The binder covers a mostly helical surface of 4a-hydroxytetrahydrobiopterin dehydratase from an Actinomycetes bacterium, where alanine, valine and leucine side chains lie among charged ones.

Target sequence: MSSAAPLSHEVIDAALADSPWVRDGDVMTLTKTCGSFPESLGFVVAVGAIAESLDHHPDIAIAYTKVTLRVSTHDAGALTEKDLELAARVDKLA

Starting antibody Fv: VH: DVQLVESGGGLVQPGGSLRLSCTVSGITSKNVFNTWVRQAPGKGLEYIGYILGDETTNYADSVKGRFTISKDTSKNTVYLQMNSLRAEDTAVYYCARTNLLYLALDLWGQGTLVTVSS VL: DIQMTQSPSTLSASVGDRVTITCQSSQNISIFNNPSWYQQKPGKAPKLLIYWAYIQASGVPSRFSGSGSGTEFTLTISSLQPDDFATYYCAGSPNIPRTTFGQGTKLEIK

Here is the predicted structure of the unmutated complex.
């Protein structure tokens, strides 16, 4: 039943080489500074829609115009392609 | 712009060897990862193998033991060494960039033809 | 190893038609959501159209869309244009980053 398989840190680091996401252990993190508080809220809502469609949800923190996303695949105890797909879709939000 | 250019194709006899090159040109990131894909005349795409930044490789069963992928990062070049060539290895050989975030081949070279014939 | 099977092998259609190409995997790959679609015109290298089953690659016209789940995935061209004459391939990566291609679908425009 099969959740997604763990990916090695080498594969994850290679996937993120040209991405604003960074890996820290088995967590991928994105920090974005938006132009205003309403823009940060709008970004969070957009991320939430992506997360819901994938049934894969990051931890989200907002500090005024700074948004921090942290994601991992809990049931695998590791990073997987689910984390990569979330990151790829969030990167498209520009 | 980033481009991939394959070279080294040509006519070779069965049992022979040939080395293909894939050179990355243009502005690119540091960890270029490549997949080799071939296409026999009139046929579909066939996975051959990949190489990652740490030089980890993988090969299709049809070429395992005969083909070797390597890289020279100082020249931004990936190689496909083909040994013990057979007629069924006749194909256009493509070098493609492996985008691990997309899990897809997002940039392709124009290909180089290898013909294995007596 | 996973197998990817496309249908139909050849499709003839007119400009303006909506066309659908199906890709079926021998194993459930929707839990990874990683099928991709490629377009290849005669004499040219393939070009990535869709990745992660649904996401359009940069510069791909909006008439191209992907869908599917489980073992069945589709590429749809909502209004066929003359430039869409090509062969289309699906691919999956059940053993990341190893790639497995479908056998291809040749789209012929009447």
């Amino acid at each position: 039943m099969s959740s997604a398989a763990p990916l090695s840190h080498e594969v994850i680091d290679a996937a993120l080489a040209d991405s604003p996401w960074v890996r820290d252990g088995d967590v991928m993190t994105l920090t974005k500074t938006c132009g205003s508080f309403p823009e940060s809220l709008g970004f969070v809502v957009a991320v939430g829609a992506i997360a819901e469609s994938l049934d894969h949800h990051p931890d989200i923190a907002i500090a005024y115009t700074k948004v921090t996303l942290r994601v991992s695949t809990h049931d695998a105890g590791a990073l997987t392609e689910k984390d990569l797909e979330l990151a790829a879709r969030v990167d498209k939000l520009a | 712009d980033v481009q991939l250019v394959e070279s080294g194709g040509g006519l070779v006899q069965p049992g022979g060897s040939l080395r293909l090159s894939c050179t990355v040109s243009g502005i690119t990131s540091k960890n270029v990862f490549n997949t080799w894909v071939r296409q026999a005349p009139g046929k579909g795409l066939e996975y051959i193998g990949y190489i990652l930044g740490d030089e980890t490789t993988n090969y299709a069963d049809s070429v395992k033991g005969r083909f070797t992928i390597s890289k020279d990062t100082s020249k931004n070049t990936v190689y496909l060494q083909m040994n013990s060539l057979r007629a069924e290895d006749t194909a256009v050989y493509y070098c493609a960039r492996t985008n691990l975030l997309y899990l897809a081949l997002d940039l392709w070279g124009q290909g180089t033809l290898v013909t294995v014939s007596s | 190893d996973i197998q990817m099977t496309q249908s139909p092998s050849t499709l003839s259609a007119s400009v303006g038609d909506r066309v659908t190409i199906t890709c079926q995997s021998s194993q459930n790959i929707s839990i990874f959501n990683n099928p991709s679609w490629y377009q290849q015109k005669p004499g040219k290298a393939p070009k990535l159209l869709i990745y992660w089953a649904y996401i359009q690659a940069s510069g791909v016209p909006s008439r191209f869309s992907g869908s599917g789940s489980g073992t069945e995935f589709t590429l749809t061209i909502s209004s066929l244009q003359p430039d869409d004459f090509a062969t289309y391939y699906c691919a999956g990566s059940p053993n990341i980053p190893r790639t497995t291609f479908g056998q291809g679908t040749k789209l012929e425009i009447k």

All structures and outcomes here are a model's predictions, plausible but untested by experiment. Numbering runs sequentially along each chain, following no antibody scheme. Binder residues are marked heavy or light, and the parent is the best design so far.

## Mutant 1

Q: Is light p.Phe32Tyr/p.Asn33Phe likely to make the binder stickier toward the target?

A: No, it is predicted to be less sticky. In the parent, light Phe32 grazes target Glu81, and light Asn33 grazes target Glu85. The mutant cannot be placed reliably. A bulky nonpolar ring may suit the acidic surroundings less than an amide, but neither swap is tested alone. The parent stays.

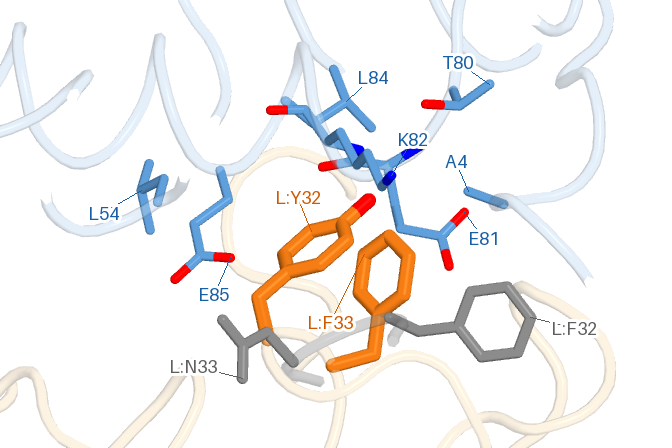
Light p.Phe32Tyr/p.Asn33Phe laid onto the parent's pose, with old side chains gray, new ones orange, and target residues including Glu81 and Glu85 blue. The close-ups each come from a single predicted structure, whose polar contacts are dashed; the text follows the consensus of the predictions, so the two can differ.

## Mutant 2

Q: Does heavy p.Tyr102Phe/light p.Ile96Leu favour binding or disfavour it?

A: It disfavours predicted binding and is dropped. Heavy Tyr102 has no lasting contact, while light Ile96 rests against target Leu7 and Glu81. Leucine branches differently and might fit less well, but the mutant's pose is too uncertain to tell.

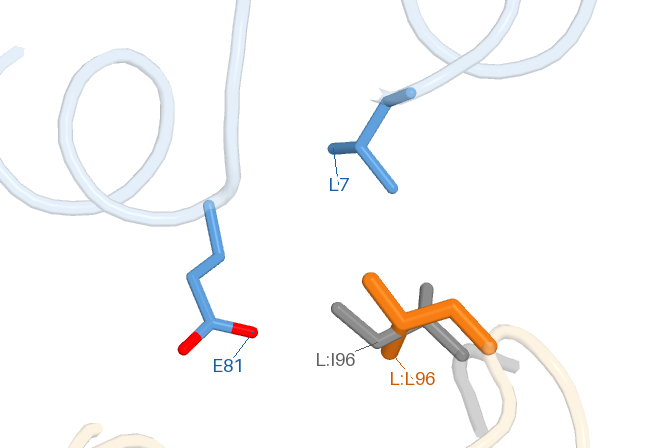
Light p.Ile96Leu with target Leu7 and Glu81.

## Mutant 3

Q: Is heavy p.Gly53Ser/light p.Tyr54Ser bad news for binding?

A: No, good news: predicted binding rises. Heavy Gly53 only brushes target Glu10, as light Tyr54 does target Arg89, whereas each new serine hydrogen-bonds to that neighbour. Light Trp52 also gains a backbone hydrogen bond with target Arg89, and heavy Asn31 replaces heavy Leu100 against target Ala14. Short hydroxyl side chains seem to suit these charged partners. The pair shares the credit, and this mutant becomes the parent.

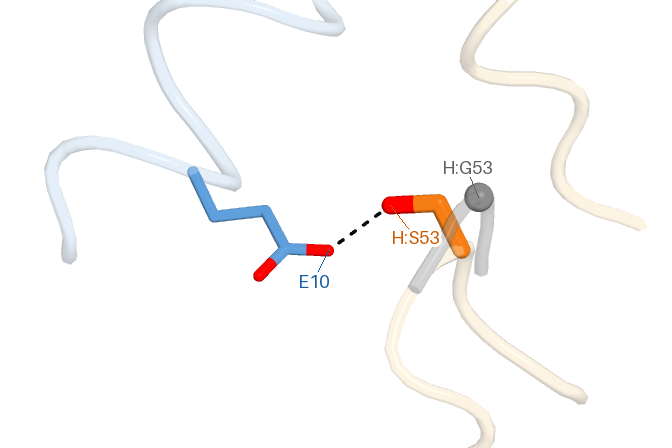
Heavy p.Gly53Ser with target Glu10.

## Mutant 4

Q: Does the light p.Trp52Gln mutant retain less affinity than the parent?

A: Yes, it is predicted to retain far less. Light Trp52 lies across target Glu81, Leu84 and Glu85, besides its backbone bond with target Arg89. With glutamine, no dependable pose emerges, probably because a flexible amide cannot replace the broad ring. Tryptophan stays.

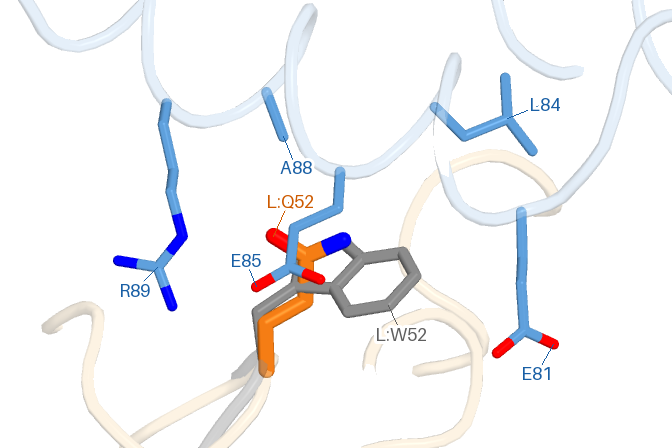
Light p.Trp52Gln laid onto the parent's pose, with target Glu81, Leu84, Glu85 and Arg89.

## Mutant 5

Q: How does heavy p.Asn31Tyr/p.Leu103Ile affect the thermodynamic favourability of binding?

A: It goes down sharply in the model. The parent sets heavy Asn31 against target Ala14, and heavy Leu103 just reaches target Glu81. The mutant's placement is unresolved, so crowding by the tyrosine and a poorer fit of isoleucine are only guesses. Neither swap is kept.

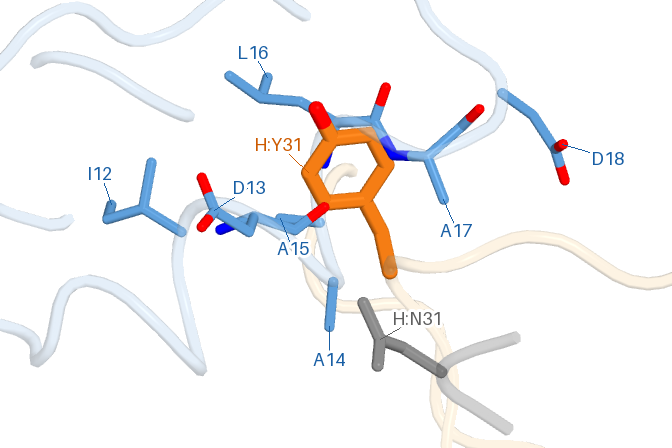
Heavy p.Asn31Tyr laid onto the parent's pose, with target Ile12 through Asp18.

## Mutant 6

Q: Will heavy p.Tyr102Phe/light p.Phe32Tyr let the binder engage the target more strongly?

A: Yes, stronger engagement is predicted, and both swaps carry forward. Heavy position 102 has no persistent contact either way. Light Phe32 skims target Glu81, while light Tyr32 settles against target Ser3, perhaps through its longer reach. Each swap has appeared in a losing pair, which casts suspicion on their earlier partners, light p.Asn33Phe and p.Ile96Leu, although the parent has since changed.

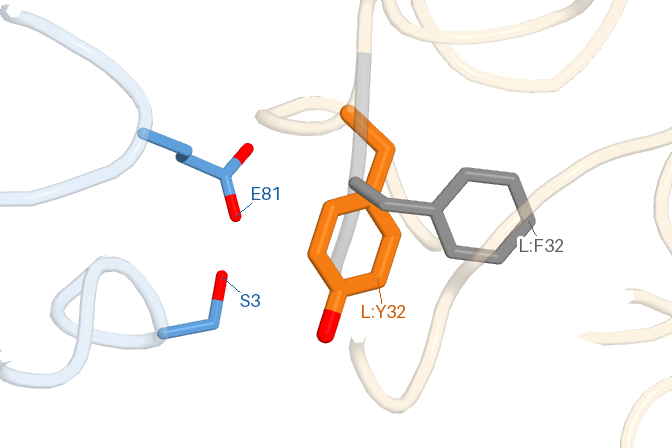
Light p.Phe32Tyr with target Ser3 and Glu81.

## Mutant 7

Q: Is heavy p.Thr56Asp/p.Leu100Ile likely to make the binder stickier?

A: No, it is expected to be far less sticky. Heavy Thr56 has no regular partner, while heavy Leu100 covers target Val11 and Ala15. The mutant yields no trustworthy pose. Added negative charge near an acidic surface could be responsible, as could altered branching on the nonpolar patch. The parent stays.

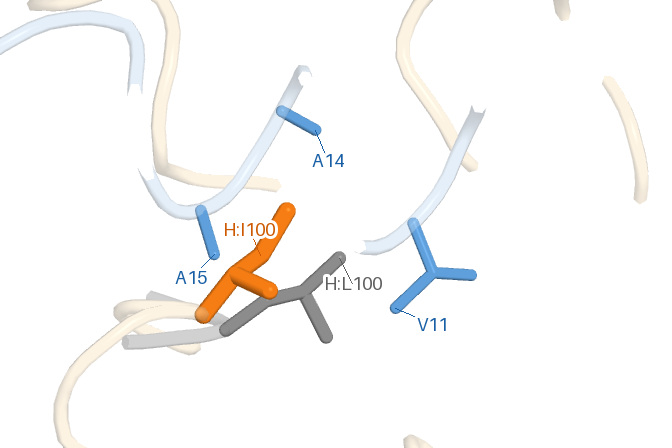
Heavy p.Leu100Ile with target Val11, Ala14 and Ala15.

## Mutant 8

Q: Does light p.Ile55Asp favour binding or disfavour it?

A: It strongly disfavours modelled binding and is discarded. Light Ile55 contacts target Ala88, Arg89 and Lys92. Aspartate keeps only the arginine, forming a salt bridge. Light Gln56 loses its backbone hydrogen bond with target Lys92, and heavy Asp54 its packing against target Glu10, though heavy Phe102 reaches target Ala88. Arginine and lysine have long hydrocarbon stems, and covering them appears to be worth more here than pairing a charge.

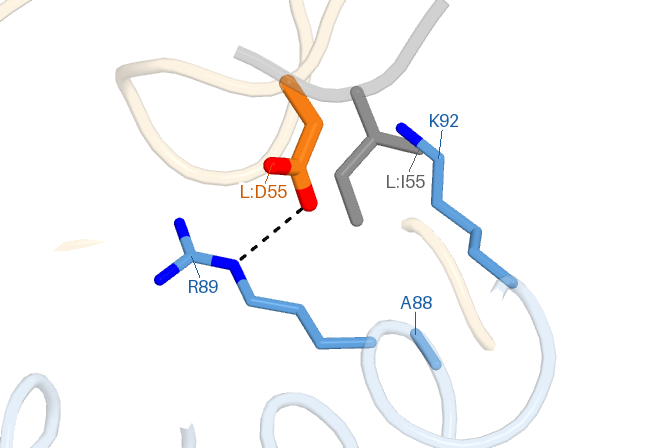
Light p.Ile55Asp with target Ala88, Arg89 and Lys92.

## Mutant 9

Q: Is light p.Tyr51Trp bad news for binding?

A: Yes, predicted binding suffers badly. Light Tyr51, a framework residue, makes only glancing contact with target Ala88 and Lys92, and the mutant has no convincing placement. These contacts do not explain the loss, though the larger ring might disturb the adjoining loop. Tyrosine stays.

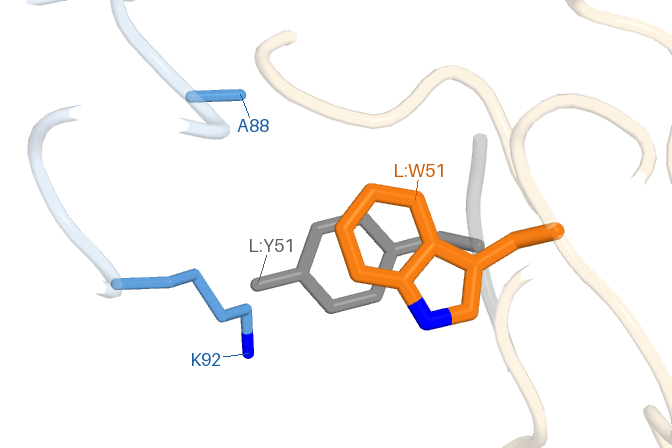
Light p.Tyr51Trp with target Ala88 and Lys92.

## Mutant 10

Q: Does the heavy p.Asp54Ala/light p.Ile96Val mutant retain less affinity than the parent?

A: No, it holds far more computed affinity and becomes the parent. Heavy Asp54 packs and forms a backbone hydrogen bond with target Glu10, but brings two negative charges together. Alanine gives up that contact, while heavy Thr56 gains a hydrogen bond to the glutamate and heavy Leu52 meets target Glu10 and Val11. Light Val96 keeps isoleucine's contact with target Leu7 but, in this pose, not Glu81. Relief of repulsion is a plausible cause, though the swaps are not separated.

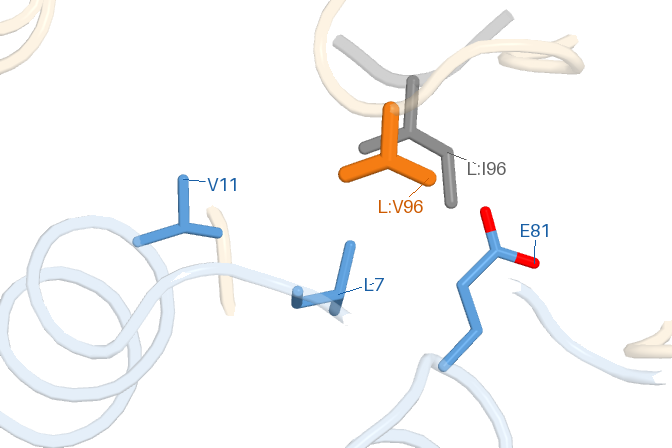
Light p.Ile96Val with target Leu7, Val11 and Glu81.

## Mutant 11

Q: How is the favourability of binding affected by heavy p.Ser53Ala/light p.Ile31Met?

A: It is predicted to fall steeply. Without its hydroxyl, heavy position 53 loses the hydrogen bond to target Glu10. Light Met31 only grazes target Ser2, where isoleucine sits snugly. Heavy Leu52 also leaves target Val11, and light Gln56 loses its bond with target Lys92. Either swap could contribute, and both are dropped.

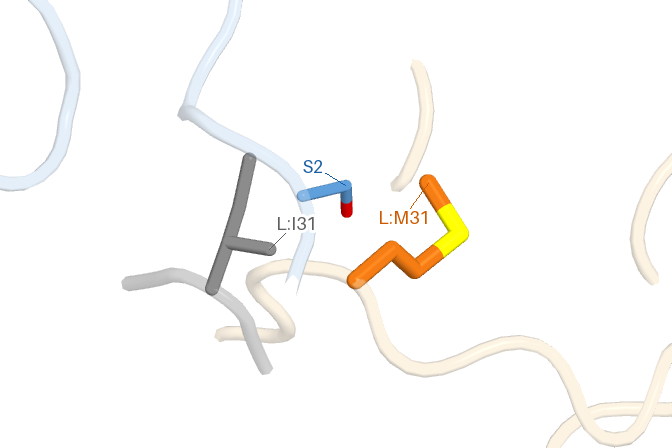
Light p.Ile31Met with target Ser2, the parent laid onto the mutant's pose.

## Mutant 12

Q: Will heavy p.Asn31Gln let the binder engage the target more strongly?

A: No, about as strongly, the model suggests. Heavy Asn31 brushes target Ala14 and Ala17. The longer glutamine also reaches target Ala15 and Asp18, but all these contacts are faint and apparently add little. The parent stays.

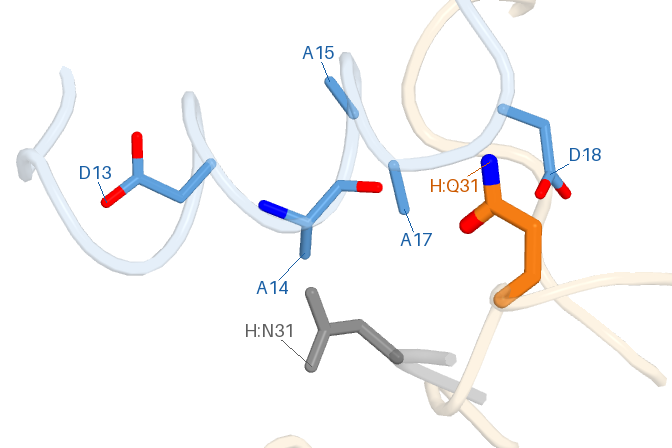
Heavy p.Asn31Gln with target Ala14, Ala15, Ala17 and Asp18.

## Mutant 13

Q: Is heavy p.Phe33Ala likely to make the binder stickier?

A: Yes, it is predicted to be stickier, and the swap is kept. Heavy Phe33 leans on target Ala14 in the starting design but has no stable contact in this parent, and alanine has none either. Heavy Thr56 gains packing against target Glu10. Direct contacts offer no explanation, but removing the ring may let neighbouring loops settle.

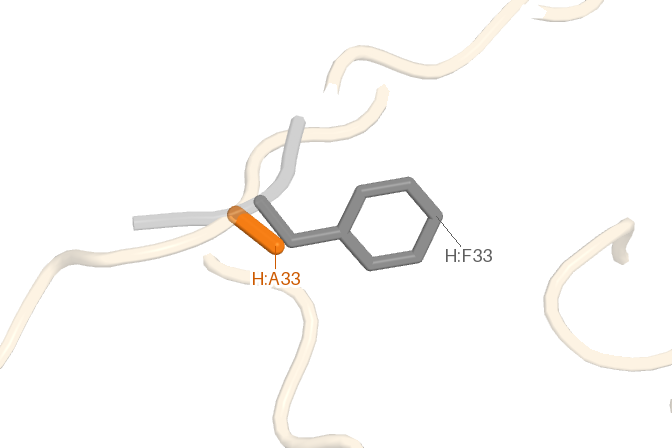
Heavy p.Phe33Ala, with no target residue close enough to draw.

## Mutant 14

Q: Does light p.Asn33Phe/p.Pro94Ser favour binding or disfavour it?

A: It greatly disfavours predicted binding and is dropped. Light Asn33 skims target Glu85, light Pro94 has no consistent contact, and the mutant cannot be positioned with confidence. Both mutants carrying light Phe33 lose, suggesting that the ring is unwelcome, although removing proline could also loosen its loop.

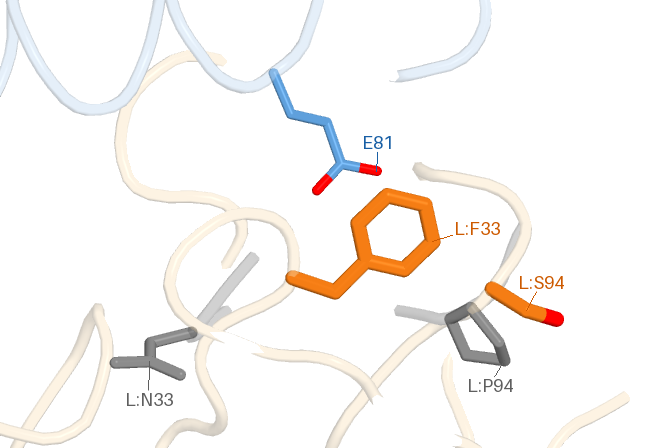
Light p.Asn33Phe/p.Pro94Ser laid onto the parent's pose, with target Glu81.

## Mutant 15

Q: Is heavy p.Leu100Ile/light p.Ser30Thr bad news for binding?

A: No, the prediction is roughly neutral, so the parent stays. Heavy Ile100 keeps leucine's contacts with target Val11 and Ala15 but misses Ala14. Light position 30 has no firm contact either way. Heavy Ser29 gains a hydrogen bond to target Asp18, while heavy Leu103 and light Val96 lose the packing they have in this parent against target Glu81. This tolerance of isoleucine points to heavy p.Thr56Asp as the trouble in mutant 7, although the parents differ.

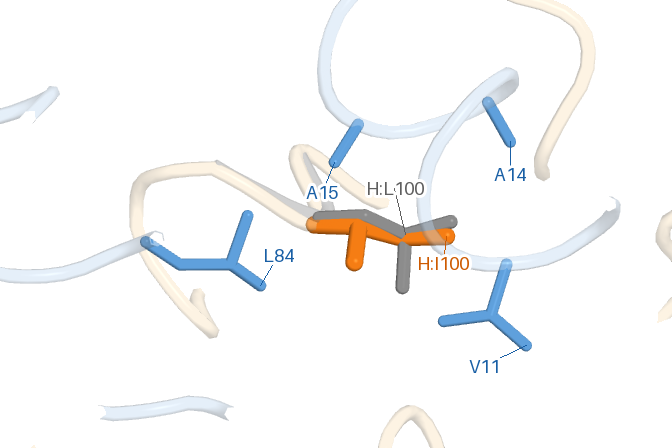
Heavy p.Leu100Ile with target Val11, Ala14, Ala15 and Leu84.

## What this target wants

The best design is mutant 13, predicted to bind far better than the start, with a confidently modelled interface. It carries heavy p.Phe33Ala/p.Gly53Ser/p.Asp54Ala/p.Tyr102Phe and light p.Phe32Tyr/p.Tyr54Ser/p.Ile96Val.

Final sequence: VH: DVQLVESGGGLVQPGGSLRLSCTVSGITSKNVANTWVRQAPGKGLEYIGYILSAETTNYADSVKGRFTISKDTSKNTVYLQMNSLRAEDTAVYYCARTNLLFLALDLWGQGTLVTVSS VL: DIQMTQSPSTLSASVGDRVTITCQSSQNISIYNNPSWYQQKPGKAPKLLIYWASIQASGVPSRFSGSGSGTEFTLTISSLQPDDFATYYCAGSPNVPRTTFGQGTKLEIK

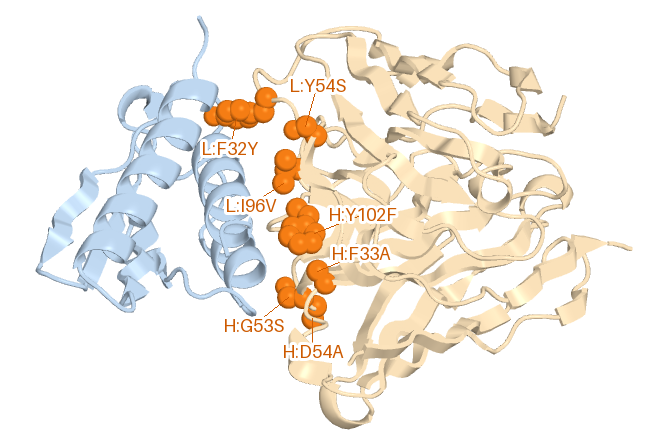
The whole final complex, with the target pale blue, the binder pale orange, and side chains that differ from the start as orange spheres.

The predictions favour a nonpolar centre. Heavy Leu100 and Leu101 cover target Val11, Ala14, Ala15, Leu84 and Ala88, and light Val96 meets target Leu7. Single swaps give the clearest support to a broad aromatic at light 52, over target Glu81, Leu84 and Glu85, and to a hydrophobic side chain at light 55, against target Arg89 and Lys92.

Around that centre, they favour small, neutral hydrogen-bonding groups: heavy Ser53 and Thr56 for target Glu10, light Ser54 for target Arg89, and light Asn34 for target Glu81. In the final model, heavy Lys30 also forms a salt bridge with target Asp18, and light Tyr32 lies against target Ala4, Glu81 and Lys82. Alanine is preferred to phenylalanine at heavy 33.

The predictions argue against tryptophan at light 51 and against trading the packing at light 55 for a salt bridge. Less certainly, since the evidence comes from paired swaps, they discourage acidic side chains near target Glu10 and phenylalanine at light 33.